# Designing a nanobody against a bacterial thioredoxin

The target is a thioredoxin from a candidate division WOR-3 bacterium.

Target sequence: MILYLFGNQNCDICKKILEKLRYYKENFNKDIEIIYFDTETPDGMAEACFYDVWDIPQVILMKDGKIIKRWQKTAPTFEELNQLWKS

Starting nanobody: DVQLVESGGGLVQAGGSLRVSCAASGRTSGIYVMGWFRQAPGKEREFVAAIRLSDGSAYYADSVKGRFTISRDSAKNTVYLQMNSLKPEDTAVYYCAAIGRLGRYSRYGYSYEIYWGQGTQVTVSS

This is the structural model for those sequences.
């Protein structure tokens, strides 16, 4: 399972969410992967358009190329991530 | 392959309007998004607007919302950018972009390719 984070360099909430997700990875699940997409770059905007991301920050949990859940302007809780990892 | 041809760039006074267009030709069957990026001298290429070809959903950079409108002609594989209330800071080379799905899944998303036009100059004078 992979966590996508869509954000940009002028977004303080995006930075806090990234820190929270990295903390989760280091302390609860080292096997989860976090990929950051900067929506002000061409590649980041291509991914945002493909995944229908209209507002930042947005977190998307991916499994086997499918969207499992989205969080807009907030991060998943660690309990949510643990439950979704087991399912 | 995919060829993108921009037209409609030029010189315009601040507060004015300009419409640029981009026609796609070649192997266009995999293209699912078309849009516009711009590059001012000494800056990185930045996003302006995009349109999803399947349903016409449009997406804008904050700096152009309310002033720019992207639209498409699905019969001609052509997208348009209507630029109103132009400012000197809108001066840039405007690049048409098309995003094609390669059909392969990777752990970092679907495989895609970005095709670029040659660009059209937009200059906004004070």
């Amino acid at each position: 399972m992979i966590l996508y984070l869509f954000g940009n360099q002028n977004c303080d909430i995006c930075k806090k969410i990234l820190e929270k997700l990295r903390y989760y990875k280091e302390n609860f699940n080292k096997d989860i992967e976090i990929i950051y997409f900067d929506t002000e770059t061409p590649d980041g905007m291509a991914e945002a358009c493909f995944y229908d991301v209209w507002d930042i920050p947005q977190v998307i949990l991916m499994k086997d190329g499918k969207i499992i859940k989205r969080w807009q302007k907030t991060a998943p809780t660690f309990e949510e991530l643990n439950q979704l990892w087991k399912s | 392959d995919v060829q993108l041809v921009e037209s409609g760039g030029g010189l315009v006074q601040a507060g004015g309007s300009l419409r640029v267009s981009c026609a796609a030709s070649g192997r266009t069957s995999g293209i699912y998004v078309m849009g516009w990026f711009r590059q001012a001298p000494g800056k990185e290429r930045e996003f302006v607007a995009a349109i999803r070809l399947s349903d016409g959903s449009a997406y804008y950079a904050d700096s152009v919302k309310g002033r720019f409108t992207i639209s498409r002609d699905s019969a001609k594989n052509t997208v348009y950018l209507q630029m109103n209330s132009l400012k000197p800071e809108d001066t840039a080379v405007y690049y048409c972009a098309a995003i094609g799905r390669l059909g392969r899944y990777s752990r970092y998303g679907y495989s895609y390719e970005i095709y670029w036009g040659q660009g059209t100059q937009v200059t906004v004078s004070s």

The site centres on a helical stretch of the target, from Pro42 to Phe50, and neighbouring loop residues including Asp52 and Trp54. All structures and binding effects here are computed predictions, which experiments might not bear out.

Numbering is sequential along each chain, and residues belong to the nanobody unless marked as the target's. Each design is made from the running best, initially the starting nanobody, and only improvements carry forward.

## 1. Arg101→Met

Arg101 in CDR3 rests against target Phe50. Does methionine cost any binding?

No, predicted binding holds, and the running best stays. Methionine only grazes target Phe50, suggesting that this packing contributes little here.

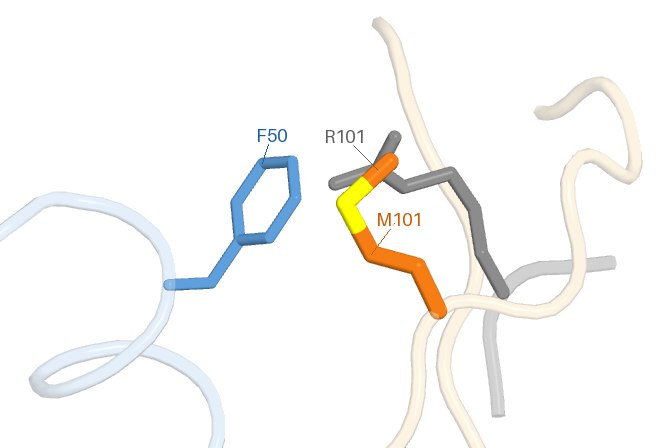
Arg101→Met beside target Phe50, with the old side chain gray, the new one orange and the target blue. Here and below, any dashes link polar atoms that lie close in one sampled model; a bond that most other predictions lack is treated as absent in the text.

## 2. Ile114→Phe

Ile114 in CDR3 lies against target Pro42. Before phenylalanine goes on an order sheet, does it hurt binding?

Yes, predicted binding suffers. The nanobody can no longer be placed reliably, perhaps because the ring is too bulky for this spot.

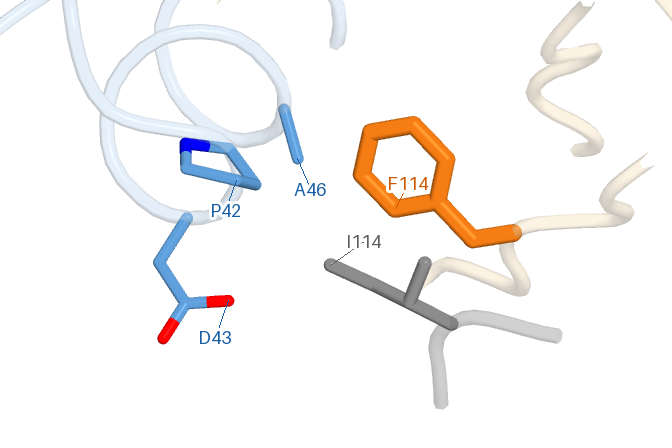
Ile114→Phe near target Pro42, Asp43 and Ala46.

## 3. Tyr105→Ser

Tyr105 in CDR3 makes no lasting target contact. What impact does serine have?

A negligible one, by prediction. Serine also stays free of the target, as suits a peripheral position. A new backbone hydrogen bond from Tyr108 to target Tyr51 brings no evident benefit.

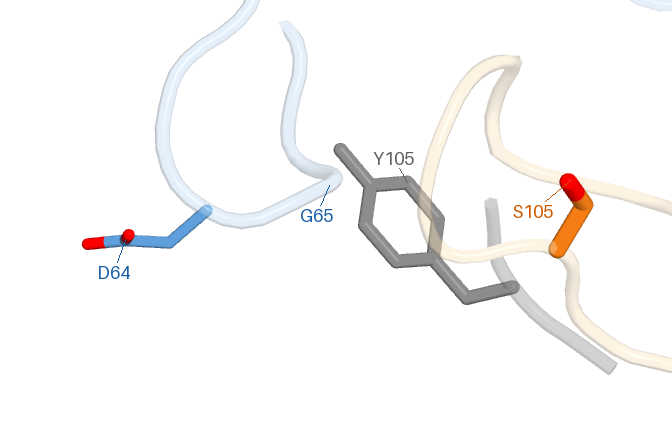
Tyr105→Ser near target Asp64 and Gly65.

## 4. Tyr108→Asp, Tyr110→Phe, Tyr112→Phe

In CDR3, Tyr108 hydrogen-bonds to target Tyr4 and Glu33 and touches target Ile35. Tyr110 meets target Phe50, and Tyr112 meets target Ala46 and Glu47. Is this design stronger or weaker than the running best?

It is predicted to be weaker, with an uncertain placement. Aspartate might repel target Glu33, but the three effects cannot be separated.

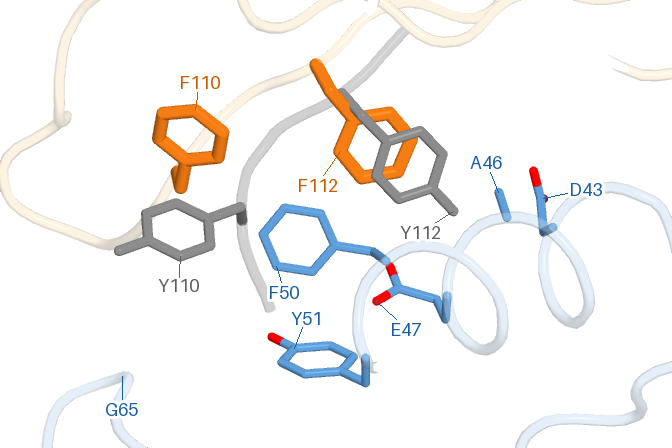
Tyr112→Phe and Tyr110→Phe overlaid near target Ala46, Glu47 and Phe50.

## 5. Val33→Pro, Arg52→Ser, Gly109→Ser

Val33 in CDR1 touches target Cys49, Arg52 in CDR2 forms a salt bridge with target Asp52, and Gly109 in CDR3 makes a backbone hydrogen bond to target Tyr4. Is binding worse or better?

Modelled binding is worse, and no dependable arrangement emerges. Losing the charge pair or constraining CDR1 with proline could each contribute.

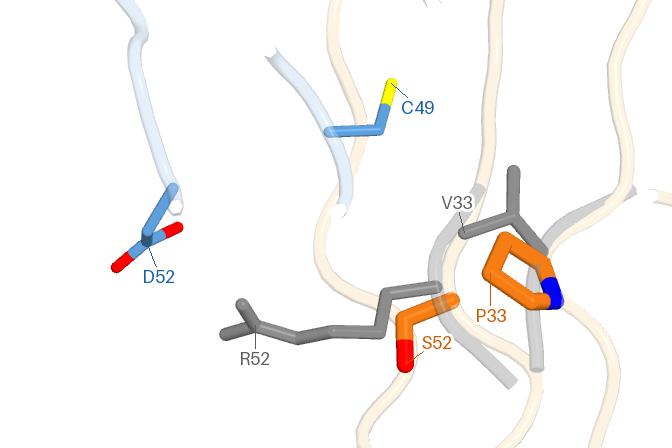
Arg52→Ser and Val33→Pro overlaid near target Cys49 and Asp52.

## 6. Tyr105→Lys

Tyr105 has no steady partner on the target. Does a positive charge here cost anything?

No, computed binding is about level. Lysine brushes target Gly65, while Tyr32 and Arg52 gain hydrogen bonds to the target backbone at Ala46 and Cys49, respectively. Position 105 again looks tolerant.

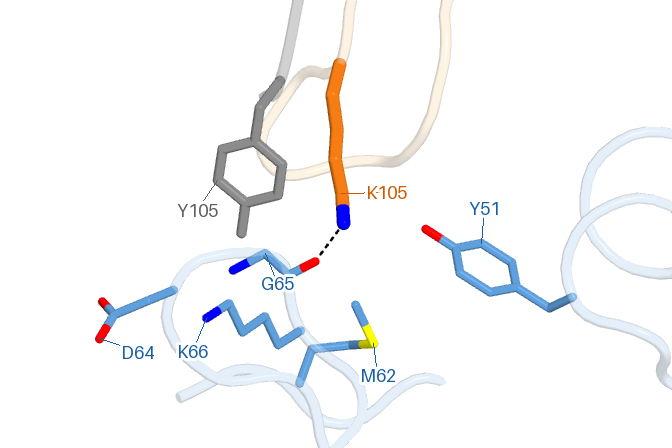
Tyr105→Lys near target Tyr51, Asp64 and Gly65.

## 7. Ala58→Phe, Tyr59→Val, Arg101→Tyr

In CDR2, Ala58 skims target Trp54 and Tyr59 leans on target Met45 and Trp54. Arg101 meets target Phe50. Would ordering this design sacrifice binding?

No, the prediction is essentially neutral. Each replacement keeps the same partners, which may explain the tolerance.

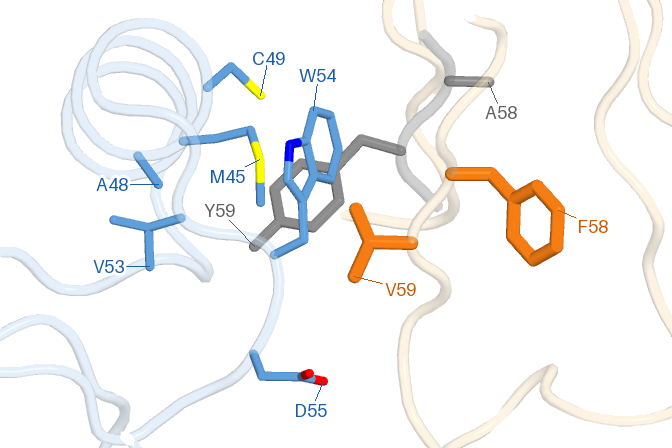
Tyr59→Val and Ala58→Phe near target Met45 and Trp54.

## 8. Ile31→Thr, Tyr59→Lys, Gly109→Arg

Ile31 in CDR1 has no stable contact, Tyr59 touches target Met45 and Trp54, and Gly109 has its backbone bond to target Tyr4. How would you describe the impact?

Positive, most likely: predicted binding improves, and all three mutations enter the running best. Lys59 keeps both partners and adds a hydrogen bond to the backbone of target Trp54. Arg109 trades the backbone bond for a salt bridge with target Glu47, while Thr31 stays unengaged. Either new interaction could help, but neither is tested alone here.

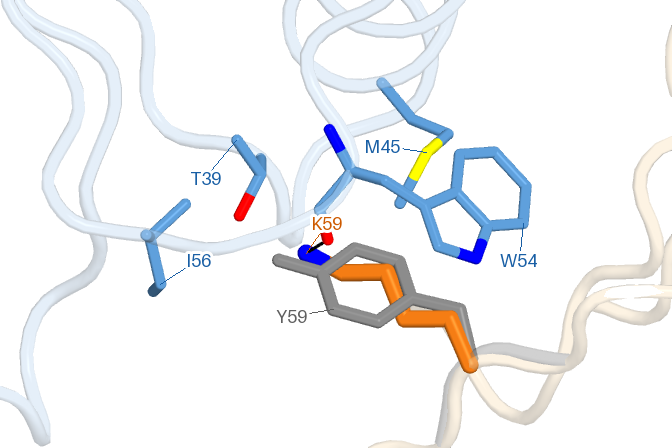
Tyr59→Lys overlaid near target Met45, Trp54 and Ile56.

## 9. Ile114→Met

Ile114 now sits against target Pro42 and Ala46. Does methionine make a stronger binder or a weaker one?

A weaker one is expected, with no well-defined placement. Since phenylalanine also fares worse, this surface may prefer a compact, branched side chain.

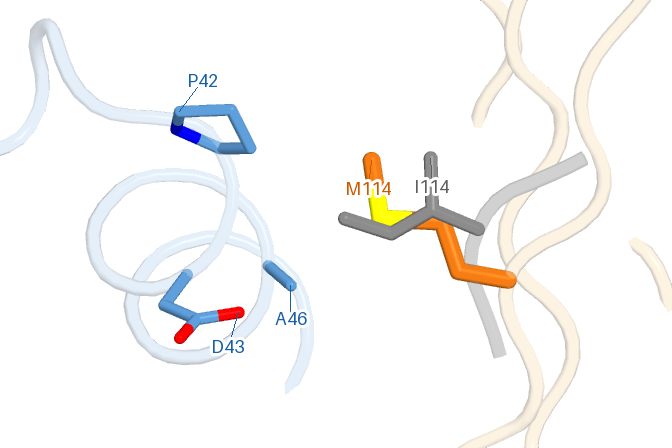
Ile114→Met near target Pro42, Asp43 and Ala46.

## 10. Tyr112→Ile

Tyr112 lies across target Ala46 and Glu47. Is binding worse or better with isoleucine?

It is predicted to be far better, making this the running best. Ile112 nestles against target Ala46 and Phe50, a nonpolar patch that probably suits a smaller hydrocarbon side chain. Ala50, Asp62 and Arg109 gain contacts with target Met45, Asn10 and Phe50, respectively. The improvement comes despite the loss of Arg52's salt bridge and Tyr32's packing.

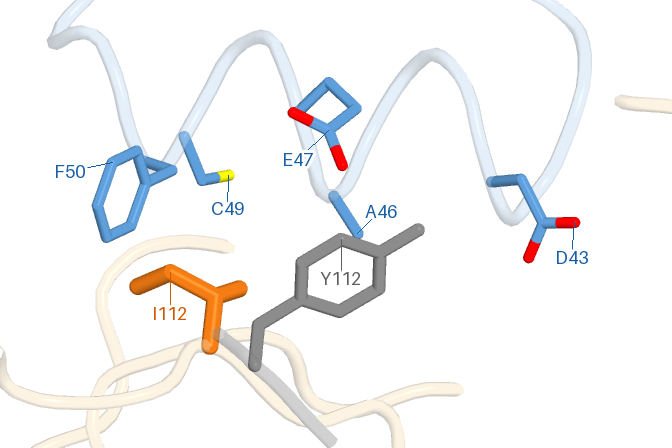
Tyr112→Ile near target Ala46, Glu47 and Phe50.

## 11. Lys59→Gly

Lys59 lies along target Trp54 and hydrogen-bonds to its backbone. Does glycine cost any binding?

Yes, the predicted loss is large, and the binding geometry becomes uncertain. Removing the side chain probably removes an anchor and may also loosen CDR2.

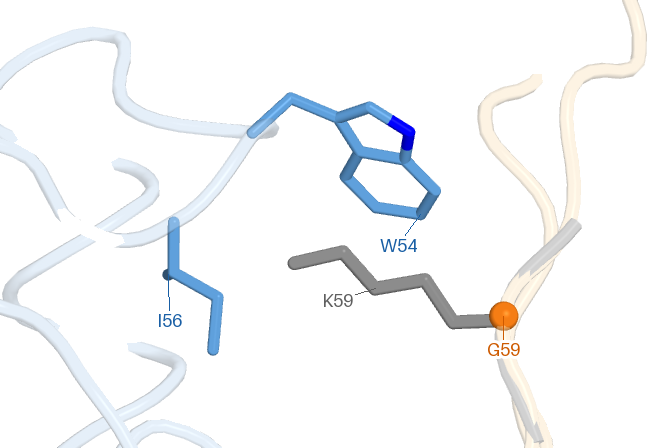
Lys59→Gly overlaid near target Trp54 and Ile56.

## 12. Ile51→Val

Ile51 in CDR2 makes only glancing contact with target Trp54. If we order valine instead, does binding suffer?

No, the computed effect is essentially neutral. Valine's contact is just as marginal, so the missing carbon seems unimportant.

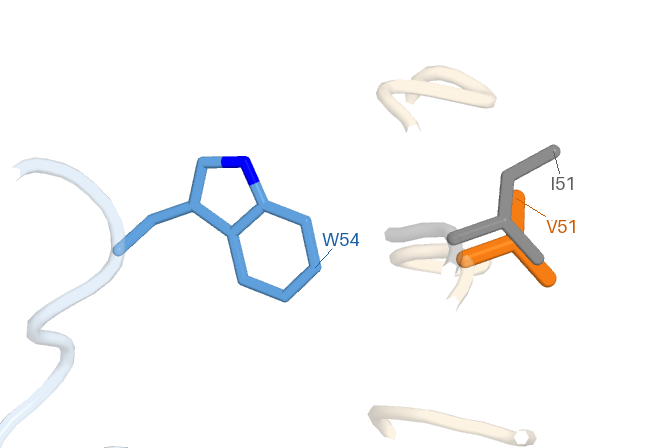
Ile51→Val beside target Trp54.

## 13. Ile99→Glu, Ile112→Phe, Ile114→Phe

These CDR3 isoleucines all touch target Ala46. Ile99 also meets target Met45 and Cys49, Ile112 target Phe50, and Ile114 target Pro42. What is the impact of replacing them?

Strongly negative, by prediction, with no trustworthy placement. A buried charge and crowding by two rings are plausible causes. Only Ile114→Phe has been tested alone, and it was unfavorable then.

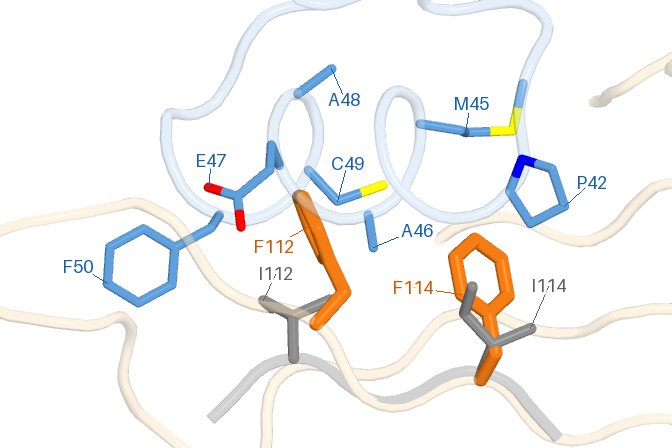
Ile112→Phe and Ile114→Phe overlaid near target Pro42, Ala46 and Phe50.

## 14. Lys59→Tyr

Lys59 holds target Trp54 through packing and a hydrogen bond. Does restoring tyrosine give a stronger or weaker binder?

A far weaker one is predicted. Tyrosine touches target Cys49 and Trp54 but lacks the hydrogen bond. The nanobody shifts, bringing Glu46 near the like-charged target Glu40 and parting Val33 and Arg52 from target Trp54. This reversal suggests that lysine contributes to the gain in design 8.

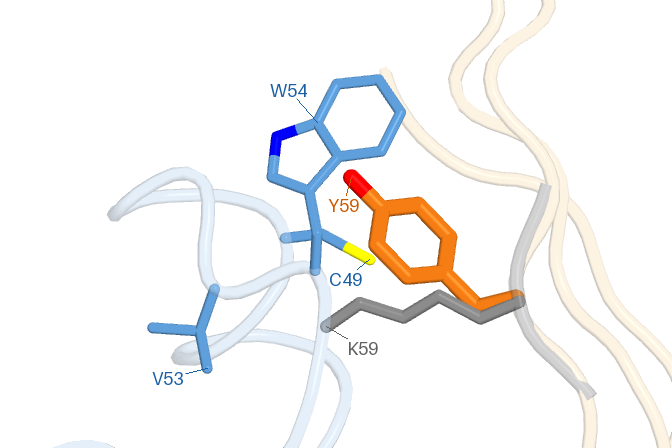
Lys59→Tyr overlaid near target Cys49, Val53 and Trp54.

## 15. Ile99→Phe

Ile99 covers target Met45, Ala46 and Cys49. Is binding worse or better with phenylalanine?

Modelled binding is better, and Phe99 joins the running best. The ring keeps those partners and reaches target Pro42, probably covering the nonpolar helix face more fully. Target Asp52 gains a hydrogen bond from Tyr32 and a salt bridge from Arg101, while Phe47 and Ala50 leave target Met45.

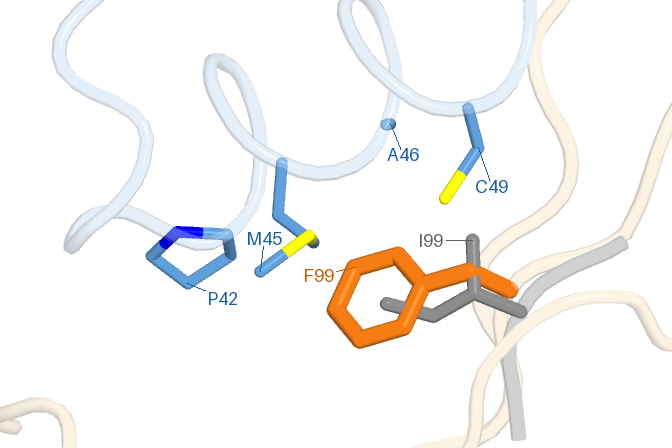
Ile99→Phe near target Pro42, Met45, Ala46 and Cys49.

## 16. Arg109→Gly

Arg109 now rests on target Phe50. Does returning to glycine cost anything?

No, predicted binding holds, and the running best keeps arginine. Glycine makes no lasting contact, but Tyr110 takes up packing against target Phe50 and may compensate.

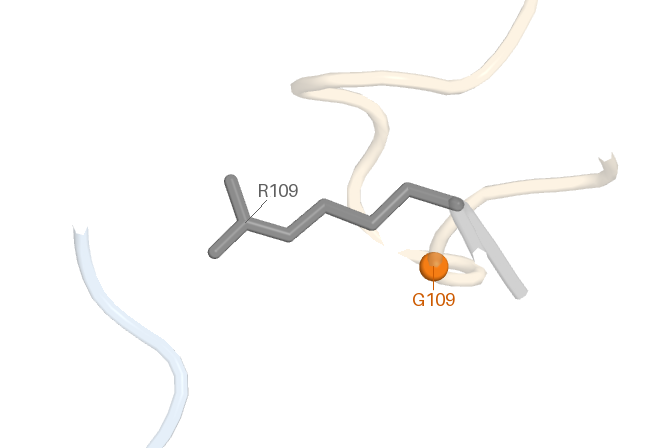
Arg109→Gly overlaid, with no target residue close enough to draw.

## 17. Arg52→Lys, Lys59→Thr, Arg109→Lys

Arg52 and Lys59 both engage target Trp54, and Arg109 touches target Phe50. Before this design is ordered, should we expect any harm to binding?

Yes, predicted binding suffers greatly. Thr59 keeps both interactions with target Trp54, Lys52 adds a salt bridge with target Asp52, and Lys109 grazes target Glu47. However, the nanobody shifts, Phe99 loses target Pro42, and Tyr32 loses its bond to target Asp52. That rearrangement may be responsible, though no single mutation can be blamed.

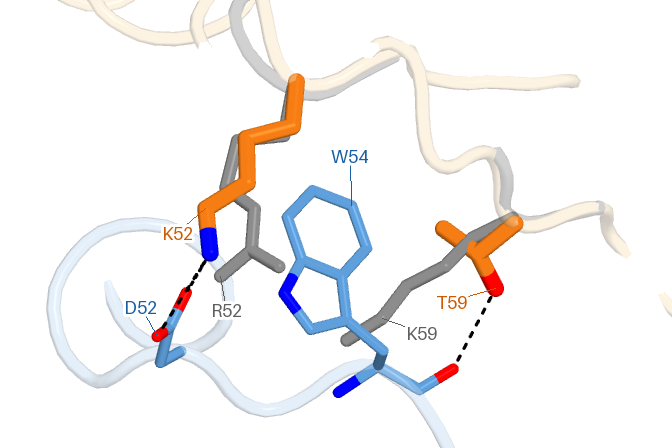
Lys59→Thr and Arg52→Lys overlaid near target Asp52 and Trp54.

## 18. Tyr32→Met, Lys59→Arg, Phe99→Ala

Tyr32 in CDR1 contacts target Cys49 and Asp52, Lys59 holds target Trp54, and Phe99 spans the target helix. How would you describe the impact?

The computed impact is strongly negative. Met32 keeps only target Cys49, Arg59 preserves lysine's interactions, and Ala99 scarcely reaches target Met45 and Cys49. Losing the ring at 99 is a plausible cause, but it is not isolated.

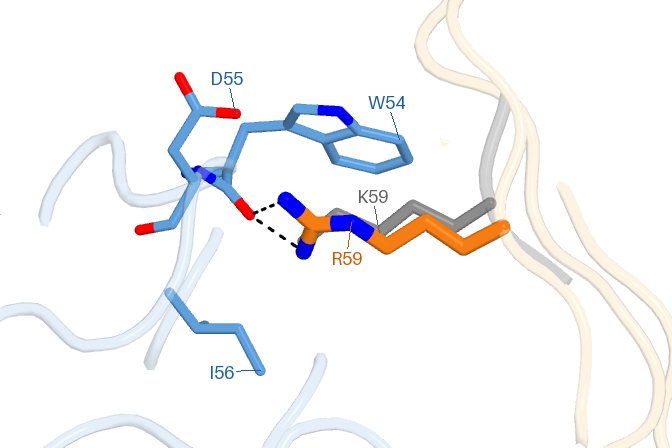
Lys59→Arg near target Trp54, Asp55 and Ile56.

## 19. Tyr32→Ser

Tyr32 presses against target Cys49 and hydrogen-bonds to target Asp52. Is the serine design stronger or weaker than the running best?

It is predicted to be stronger and becomes the running best. Serine loses the hydrogen bond and only brushes target Cys49, so its own contacts do not explain the gain. Arg101 adds a hydrogen bond to the backbone of target Phe50, perhaps because it has more room.

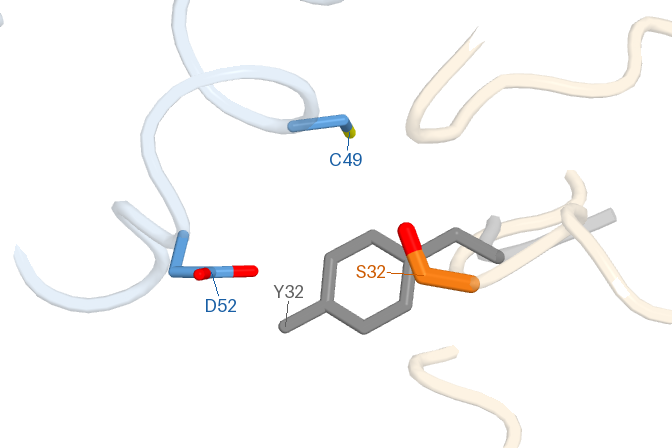
Tyr32→Ser near target Cys49 and Asp52.

## What this target wants from a binder

The overall best is design 19, which carries Ile31→Thr, Tyr32→Ser, Tyr59→Lys, Ile99→Phe, Gly109→Arg and Tyr112→Ile. It is predicted to bind far better than the start, through a confidently modelled interface.

Final sequence: DVQLVESGGGLVQAGGSLRVSCAASGRTSGTSVMGWFRQAPGKEREFVAAIRLSDGSAKYADSVKGRFTISRDSAKNTVYLQMNSLKPEDTAVYYCAAFGRLGRYSRYRYSIEIYWGQGTQVTVSS

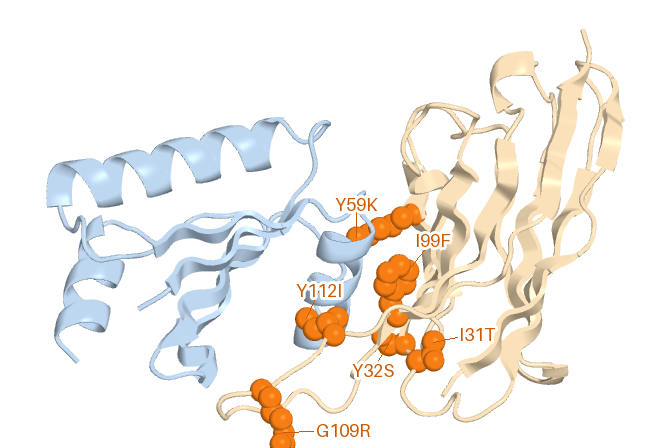
The final complex, with the target pale blue, the nanobody pale orange and the mutated side chains as orange spheres.

The predictions favor a closely fitted hydrophobic surface over the target helix: an aromatic ring at 99 and branched isoleucines at 112 and 114, with framework Phe37 and Trp116 against target Pro42. At target Trp54, they favor Lys59, which offers both packing and a hydrogen bond to the backbone, supported by Val33 and Arg52. They also favor a small serine at 32, with Arg101 engaging target Phe50 and Asp52.

Positions 51, 105 and 109 tolerate the single mutations tried. The predictions argue against glycine or tyrosine in place of Lys59, and against phenylalanine or methionine at 114. Less certainly, since the evidence comes from combined mutations, they disfavor an acidic or very small residue at 99.